Scientist: The target is an SCP domain-containing protein from Mycobacterium.

Target sequence: MYSGVNQLRQGCGPITDDPRLTEAAQRHADDMLRSGVSGHIGSDGSSPQARIAQAGYRSRSTGEIVFWGTGSAANPREALDMWMQSPPHRAIILNCAFNAGGFATARDGNKMTVVGDFAAS

Starting minibinder: GRPRADVAERLRKTLEELRGSKPTEAEFDRAHQKVENFTEDVFLKNGLSLKAAEKVIREVNAAFKEEYKKLQ

Structure prediction before any mutation:
């Protein structure tokens, strides 16, 4: 996942992996997988910014990308394709102001969830 | 704009198309994500936050969950 996103971001500076952003991403990827919620709002009502702050990362400029897929759609290529077809997700991936990131994948059986959290540090 | 009405129309049309096509699980998931992505896009284009879209997103997700049960 990280390498595919970086290929799409050619011309931007590198994303620095931050464990707090990864923690926030993992929390939501696990939540989507276990609880069946989808999108950016967690089963507990949490927003991406709330999860990022609760993991100890403070920024006024954040973005989140999310994906879920089952069976043949449970793969990283499908996630990248879906994000680039979604204007809000594409804008987050291509935003050169973001220089910190965290990515998480969760799997159970034939289902995969992915979350990427981005910030300008 | 009318973000809730626009989402409701897109949701209804998408679910009708799914009923007529006997979709694979992957096709169903793709349609679901496209409607959710559309919901986010419409709310943001109207100057609204993702928080403001929260209730509508939950309604979209519930509708797809119910439709999936019918197609089993």
């Amino acid at each position: 996942m990280y390498s595919g996103v970086n290929q799409l971001r050619q011309g931007c500076g590198p994303i620095t992996d931050d464990p707090r952003l990864t923690e926030a991403a993992q929390r939501h990827a696990d939540d989507m997988l276990r609880s069946g919620v989808s999108g950016h709002i967690g089963s507990d009502g949490s927003s991406p910014q709330a999860r990022i702050a609760q993991a100890g990362y403070r920024s006024r400029s954040t973005g989140e990308i999310v994906f879920w897929g089952t069976g043949s759609a449970a793969n990283p290529r499908e996630a990248l394709d879906m994000w680039m077809q979604s204007p809000p997700h594409r804008a987050i991936i291509l935003n050169c102001a973001f220089n910190a990131g965290g990515f998480a994948t969760a799997r159970d059986g034939n289902k995969m969830t992915v979350v990427g959290d981005f910030a300008a540090s | 704009g009318r973000p809730r009405a626009d989402v409701a129309e897109r949701l209804r049309k998408t679910l009708e198309e799914l009923r007529g096509s006997k979709p694979t699980e992957a096709e169903f998931d793709r349609a679901h994500q496209k409607v959710e992505n559309f919901t986010e896009d419409v709310f943001l284009k109207n100057g609204l936050s993702l928080k403001a879209a929260e209730k509508v997103i939950r309604e979209v997700n519930a509708a797809f969950k119910e439709e999936y049960k019918k197609l089993q």

Colleague: All structures and effects on binding here come from computation, and none from experiment.

Scientist: The first variant combines E25N, E40T and E54L. What do those binder glutamates touch, and how does it fare?

Colleague: E25 rests against target T70, E40 hydrogen-bonds to target H40, and E54 lies against target I41. Predicted binding is greatly reduced from the start. The binder has no reliable placement, and I can't separate the effects of the three substitutions.

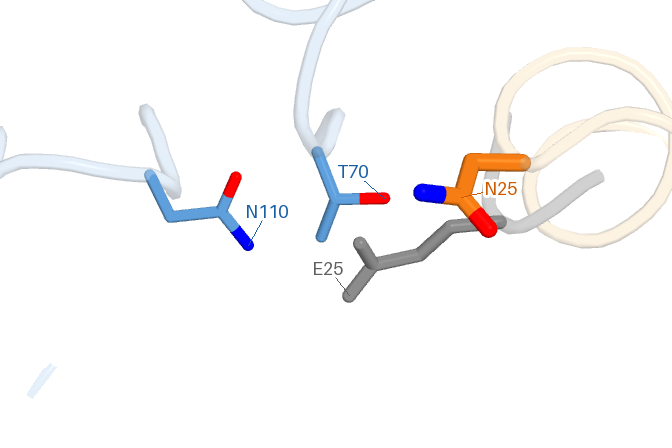
Binder substitution E25N near target T70 and N110, with the old side chain gray, the new one orange and target residues blue. Throughout, dashed lines are the polar contacts of just the one model drawn; the discussion ignores those that don't recur across predictions.

Scientist: What about G1S, D6L and K51E on the starting design?

Colleague: These sit at the binder's N-terminus, in helix 1 and in helix 3, respectively, all without steady target contact. The variant comes out ahead in the prediction, so all three are kept. E51 grazes target S47, while binder D29 gains contact with target W68 and binder E40 with target P88. The binder may sit more snugly, but no single substitution can take the credit.

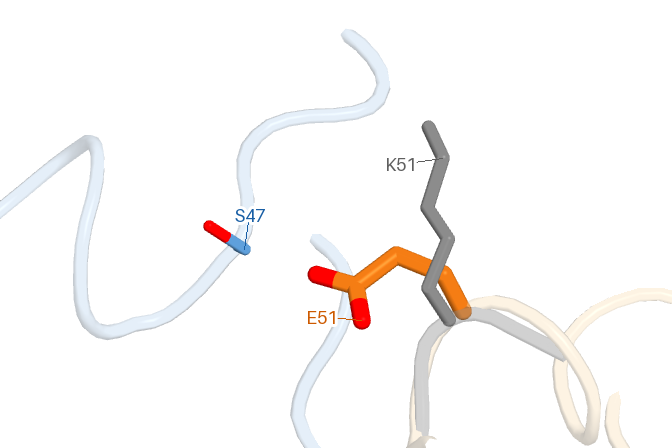
Binder substitution K51E beside target S47.

Scientist: Building on that, what does D41S do?

Colleague: D41, in binder helix 2, leans on target P87 and P88. Predicted affinity falls. Serine touches only P88, so it may be too short to span both loop prolines.

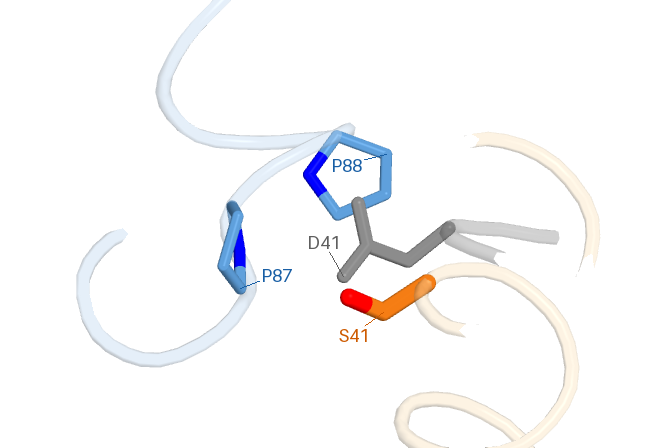
Binder substitution D41S with target P87 and P88.

Scientist: And K34I, in the same helix?

Colleague: The lysine only brushes target M82 and Q85. Replacing it is predicted to be harmful. Isoleucine makes no lasting target contact, which suggests that lysine's reach is useful even when its touch is light.

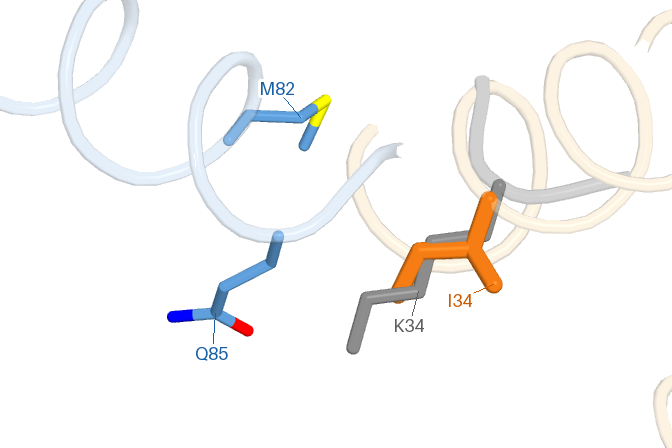
Binder substitution K34I with target M82 and Q85.

Scientist: How do N37V, L50Y and R58E do together?

Colleague: N37 in helix 2 meets target S86. In helix 3, L50 rests on target H40, and R58 skims target I41 and G45. The variant is far inferior by the score. No dependable bound arrangement emerges, so there are no contacts to show which substitution is responsible.

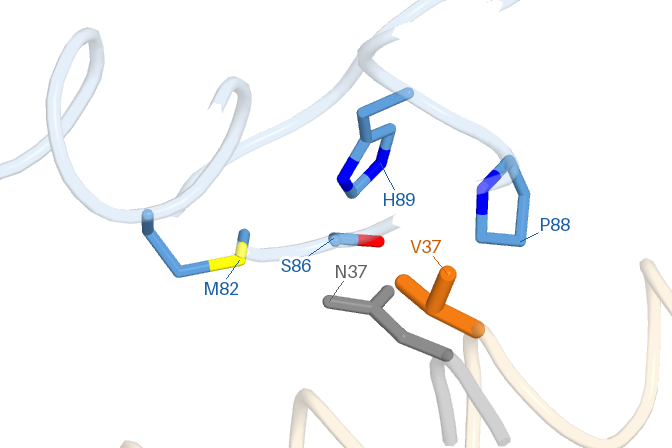
Binder substitution N37V among target M82, S86, P88 and H89.

Scientist: What happens with D29F?

Colleague: D29, in helix 2, lies against W68 and hydrogen-bonds to T70 on a target strand. Predicted affinity falls sharply, and the binder's position becomes uncertain. A phenylalanine side chain cannot make that hydrogen bond and needs more room, either of which could matter.

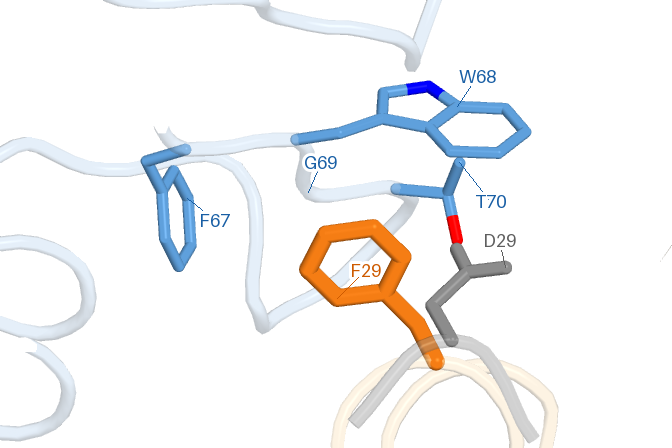
Binder substitution D29F beside target F67, W68, G69 and T70.

Scientist: And L48E?

Colleague: L48 is in the loop between binder helices 2 and 3, with no stable target contact. Predicted binding is greatly improved, and L48E joins the best design so far. The glutamate has no stable contact either, but binder E54 now touches target G39 and H40 and hydrogen-bonds to the H40 backbone. A charged loop residue might change how helix 3 settles, though the contacts offer no direct explanation.

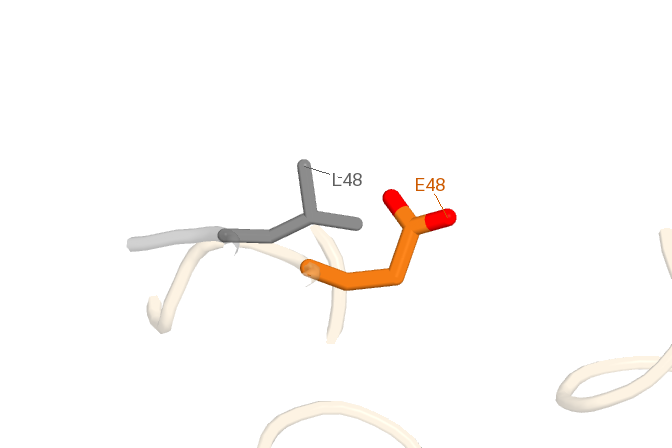
Binder substitution L48E, with no target residue close enough to be drawn.

Scientist: Back in helix 2, what does Q33L do?

Colleague: Q33 nestles against target F67, W68 and M82 and hydrogen-bonds to the W68 backbone. The variant comes out far behind in the prediction, with no trustworthy binding position. Leucine might seem suited to such hydrophobic neighbours, but its side chain cannot hydrogen-bond. The site probably needs glutamine's particular combination of shape and polar tip.

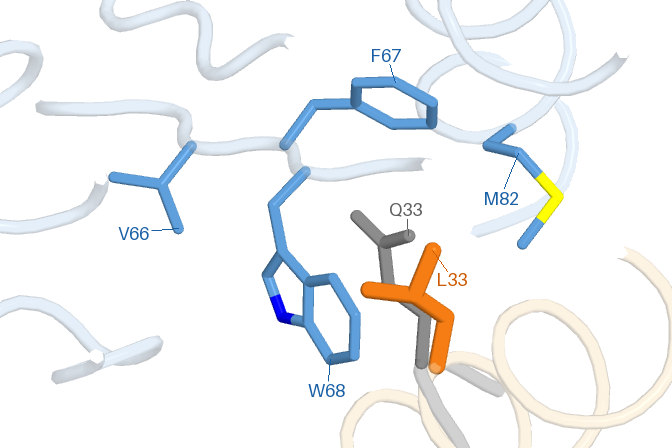
Binder substitution Q33L with target V66, F67, W68 and M82.

Scientist: How about E54Y?

Colleague: In the best design so far, E54 lies along target G39, H40 and I41, bonding to the H40 backbone. Tyrosine is predicted to be very harmful. It keeps that bond and touches H40 and I41, but binder E40 and L50 lose their interactions with target H40, and binder K34 loses target M82. New hydrogen bonds from binder R30 to target Q85 and from binder E36 to the target G39 backbone don't compensate. The bulky ring may disturb the fit around this target loop.

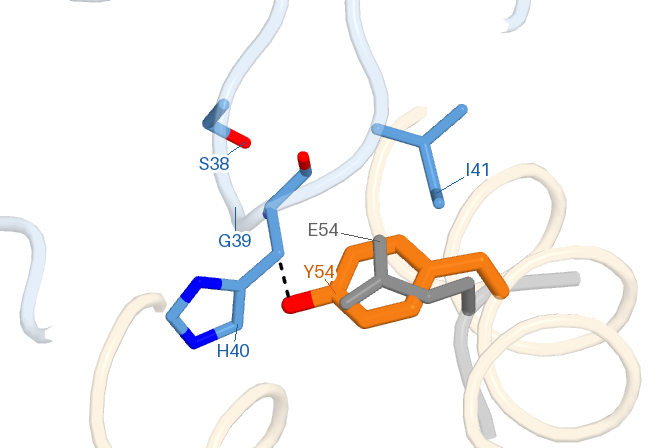
Binder substitution E54Y along target S38, G39, H40 and I41.

Scientist: What does swapping one positive residue for another, R30K, do?

Colleague: R30, in helix 2, forms a salt bridge with target E78 and rests on target M82. Predicted binding is essentially unchanged, and arginine stays. Lysine keeps the M82 contact but drops the salt bridge, while binder K65 loses a hydrogen bond to the target G36 backbone. Neither interaction seems essential.

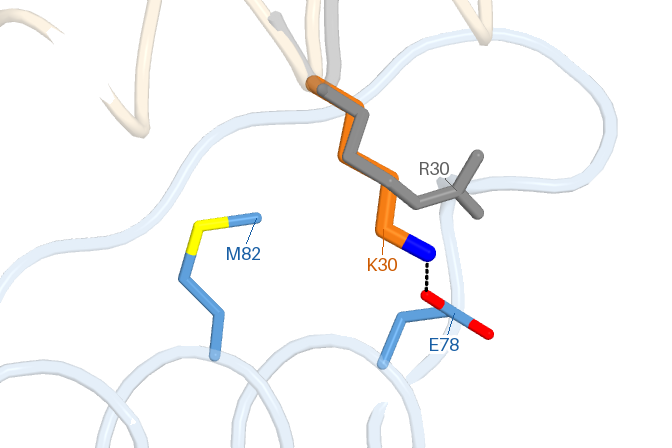
Binder substitution R30K with target E78 and M82.

Scientist: And Q33H?

Colleague: This again replaces the glutamine that fits against target F67, W68 and M82 and bonds to the W68 backbone. Predicted affinity drops steeply, and the complex can't be modelled with confidence. Histidine can hydrogen-bond, so polarity alone appears insufficient. Its rigid ring probably can't reproduce glutamine's reach and geometry.

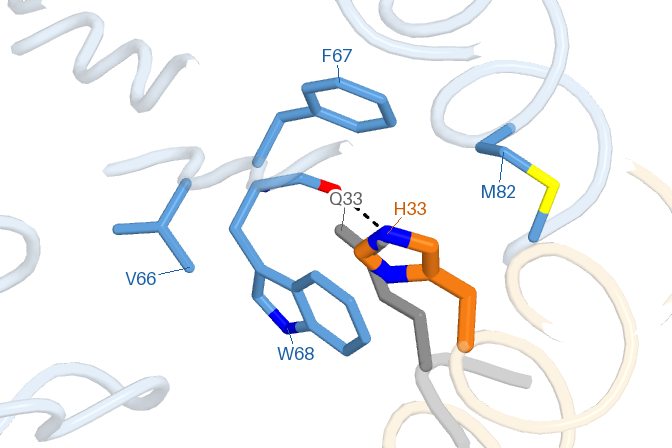
Binder substitution Q33H with target V66, F67, W68 and M82.

Scientist: What about D29Y?

Colleague: D29 now touches target W68 and hydrogen-bonds to both the side chain and backbone of target T70. The variant is inferior by the score. Tyrosine lies against W68 and T70 without either bond, although binder E25 gains one to T70. Packing alone apparently doesn't replace aspartate's polar contacts.

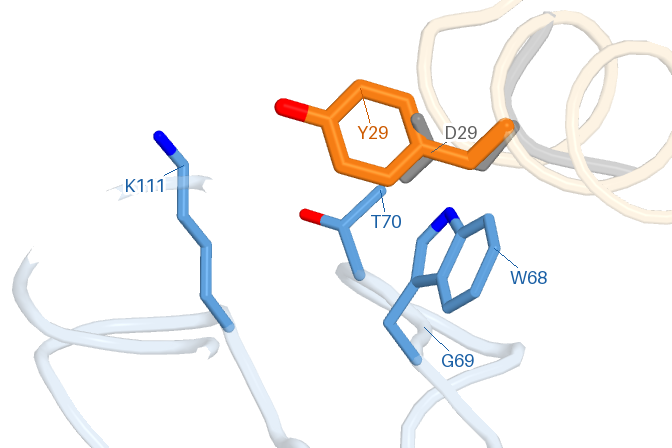
Binder substitution D29Y near target W68, G69, T70 and K111.

Scientist: And D29E, at the same position?

Colleague: That adds a methylene to the acid contacting target W68 and T70. Predicted binding is strongly reduced. Glutamate keeps the W68 contact and both T70 bonds, and binder E51 reaches target I41, but binder E54 loses its hold on target G39 and H40. The longer side chain may keep its local bonds only by shifting the binder, so length seems to matter along with chemistry.

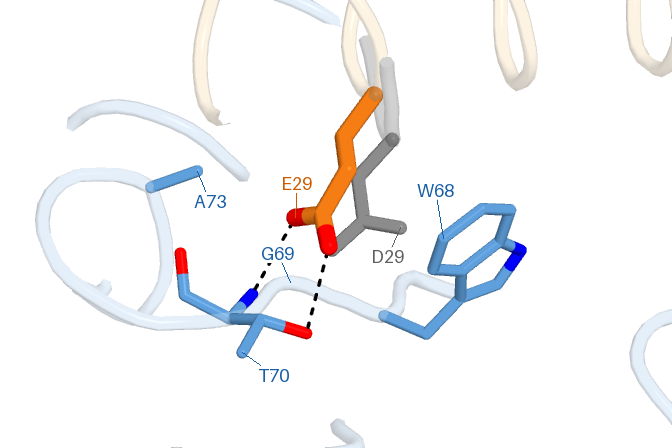
Binder substitution D29E near target W68, G69, T70 and A73.

Scientist: How does a variant with R30H, D41L and E54A fare?

Colleague: R30 engages target E78 and M82, D41 covers target P87 and P88, and E54 runs along target G39 to I41. The combination comes out behind in the prediction. H30 keeps M82 without the salt bridge, L41 keeps both prolines, and A54 touches only I41. Binder E36 gains a bond to target W68, and binder L50 reaches target I41 and P48. However, binder K34 leaves target M82, and binder N61 and K65 lose their bonds to the target G36 backbone. The losses may outweigh the gains, but I can't assign them to one substitution.

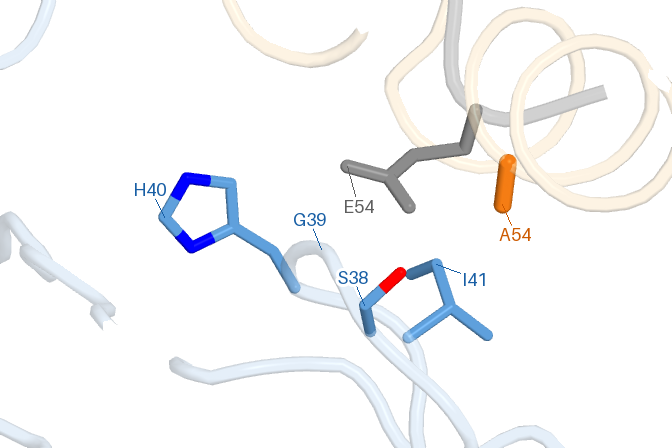
Binder substitution E54A along target S38, G39, H40 and I41.

Scientist: What does L44W do?

Colleague: L44, late in helix 2, sits against target P88. Predicted affinity falls a long way. Tryptophan spreads over target P87, P88 and A91, binder E36 adds contact with target S38, and binder E40 bonds to target H89. Meanwhile, binder D29 loses its bond to the target T70 backbone, and binder K34 and E40 lose contact with target M82 and P88, respectively. The large ring may lever the helix out of position.

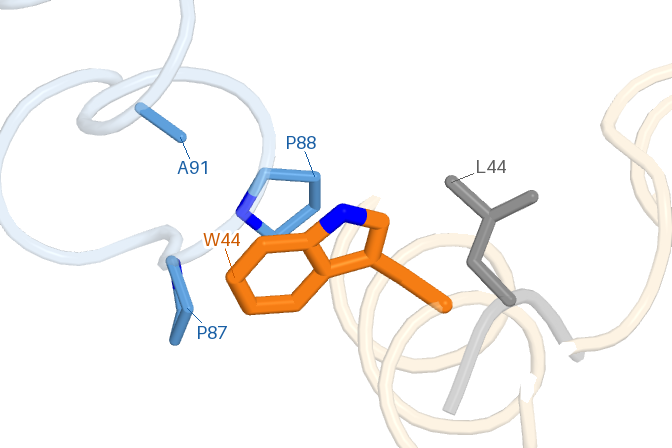
Binder substitution L44W with target P87, P88 and A91.

Scientist: And E54D?

Colleague: This shortens the acid that touches target G39, H40 and I41 and bonds to the H40 backbone. Predicted affinity rises, so E54D is kept. Aspartate retains only the I41 contact, while binder L50 gains target P48 and binder E51 gains target I41. The shorter side chain may let its neighbours settle closer, and the H40 backbone bond appears dispensable.

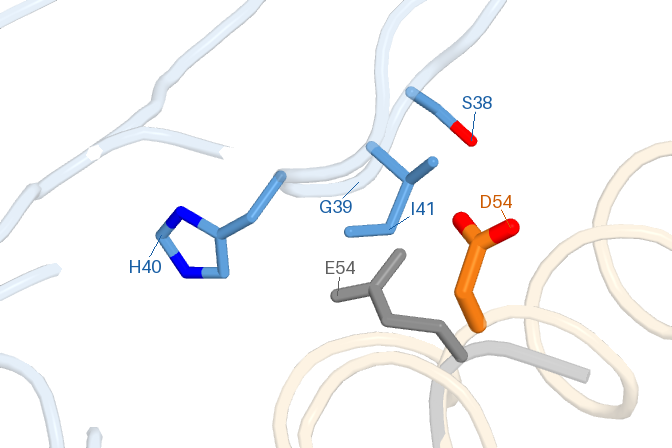
Binder substitution E54D along target S38, G39, H40 and I41.

Scientist: From there, what about Q33Y, E40Y and D54P?

Colleague: Q33 occupies its site at target F67, W68 and M82, E40 bonds to target H40 and touches P88, and D54 meets target I41. Together the substitutions are predicted to be severely harmful, leaving no convincing bound structure. The tyrosines may crowd the interface, and proline may distort helix 3, but their effects aren't isolated.

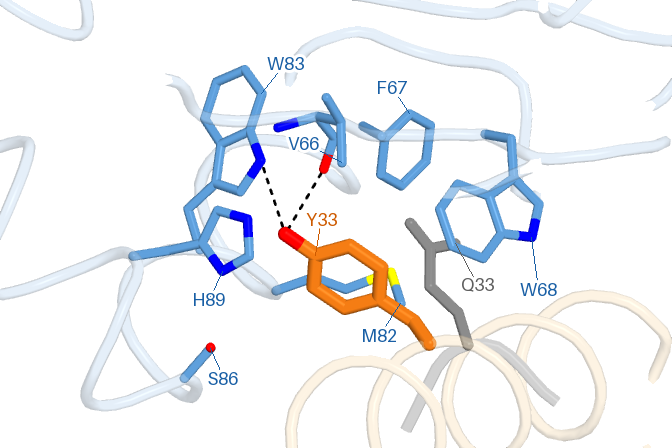
Binder substitution Q33Y among target residues including F67, W68, M82 and W83.

Scientist: Which design is best overall?

Colleague: The one carrying G1S, D6L, L48E, K51E and E54D. Its predicted binding is greatly improved over the start, and its interface is modelled with confidence.

Final sequence: SRPRALVAERLRKTLEELRGSKPTEAEFDRAHQKVENFTEDVFLKNGESLEAADKVIREVNAAFKEEYKKLQ

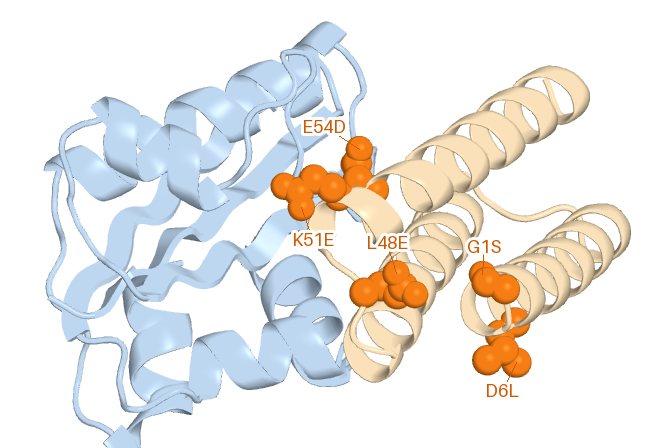
The whole final complex, with the target pale blue, the binder pale orange and side chains that differ from the start as orange spheres.

Scientist: So what does this target want from a binder?

Colleague: The predictions favor precisely sized polar side chains on helix 2, facing the target strand from F67 to T70. Binder Q33 bonds to the target W68 backbone amid hydrophobic neighbours, and binder D29 bonds to target T70. Leucine or histidine at 33, and aromatic rings or glutamate at 29, all reduce predicted binding.

Along the same helix, they favor the long K34 beside target M82, D41 across target P87 and P88, and leucine over tryptophan at 44. Position 30 accepts arginine or lysine. Binder H32, E36, N37 and E40 meet target W68, S38, S86 and H40, respectively, though none is varied alone.

Helix 3 follows the target loop from G36 to G42, with hydrogen bonds from binder R58, N61 and K65. Here the predictions favor a short aspartate at 54, with binder L50 against target H40 and P48, and they disfavor tyrosine at 54. They also favor glutamate over leucine at binder loop position 48, despite its lack of target contact. Above all, they argue against larger side chains that keep or add local contacts at the expense of the fit elsewhere.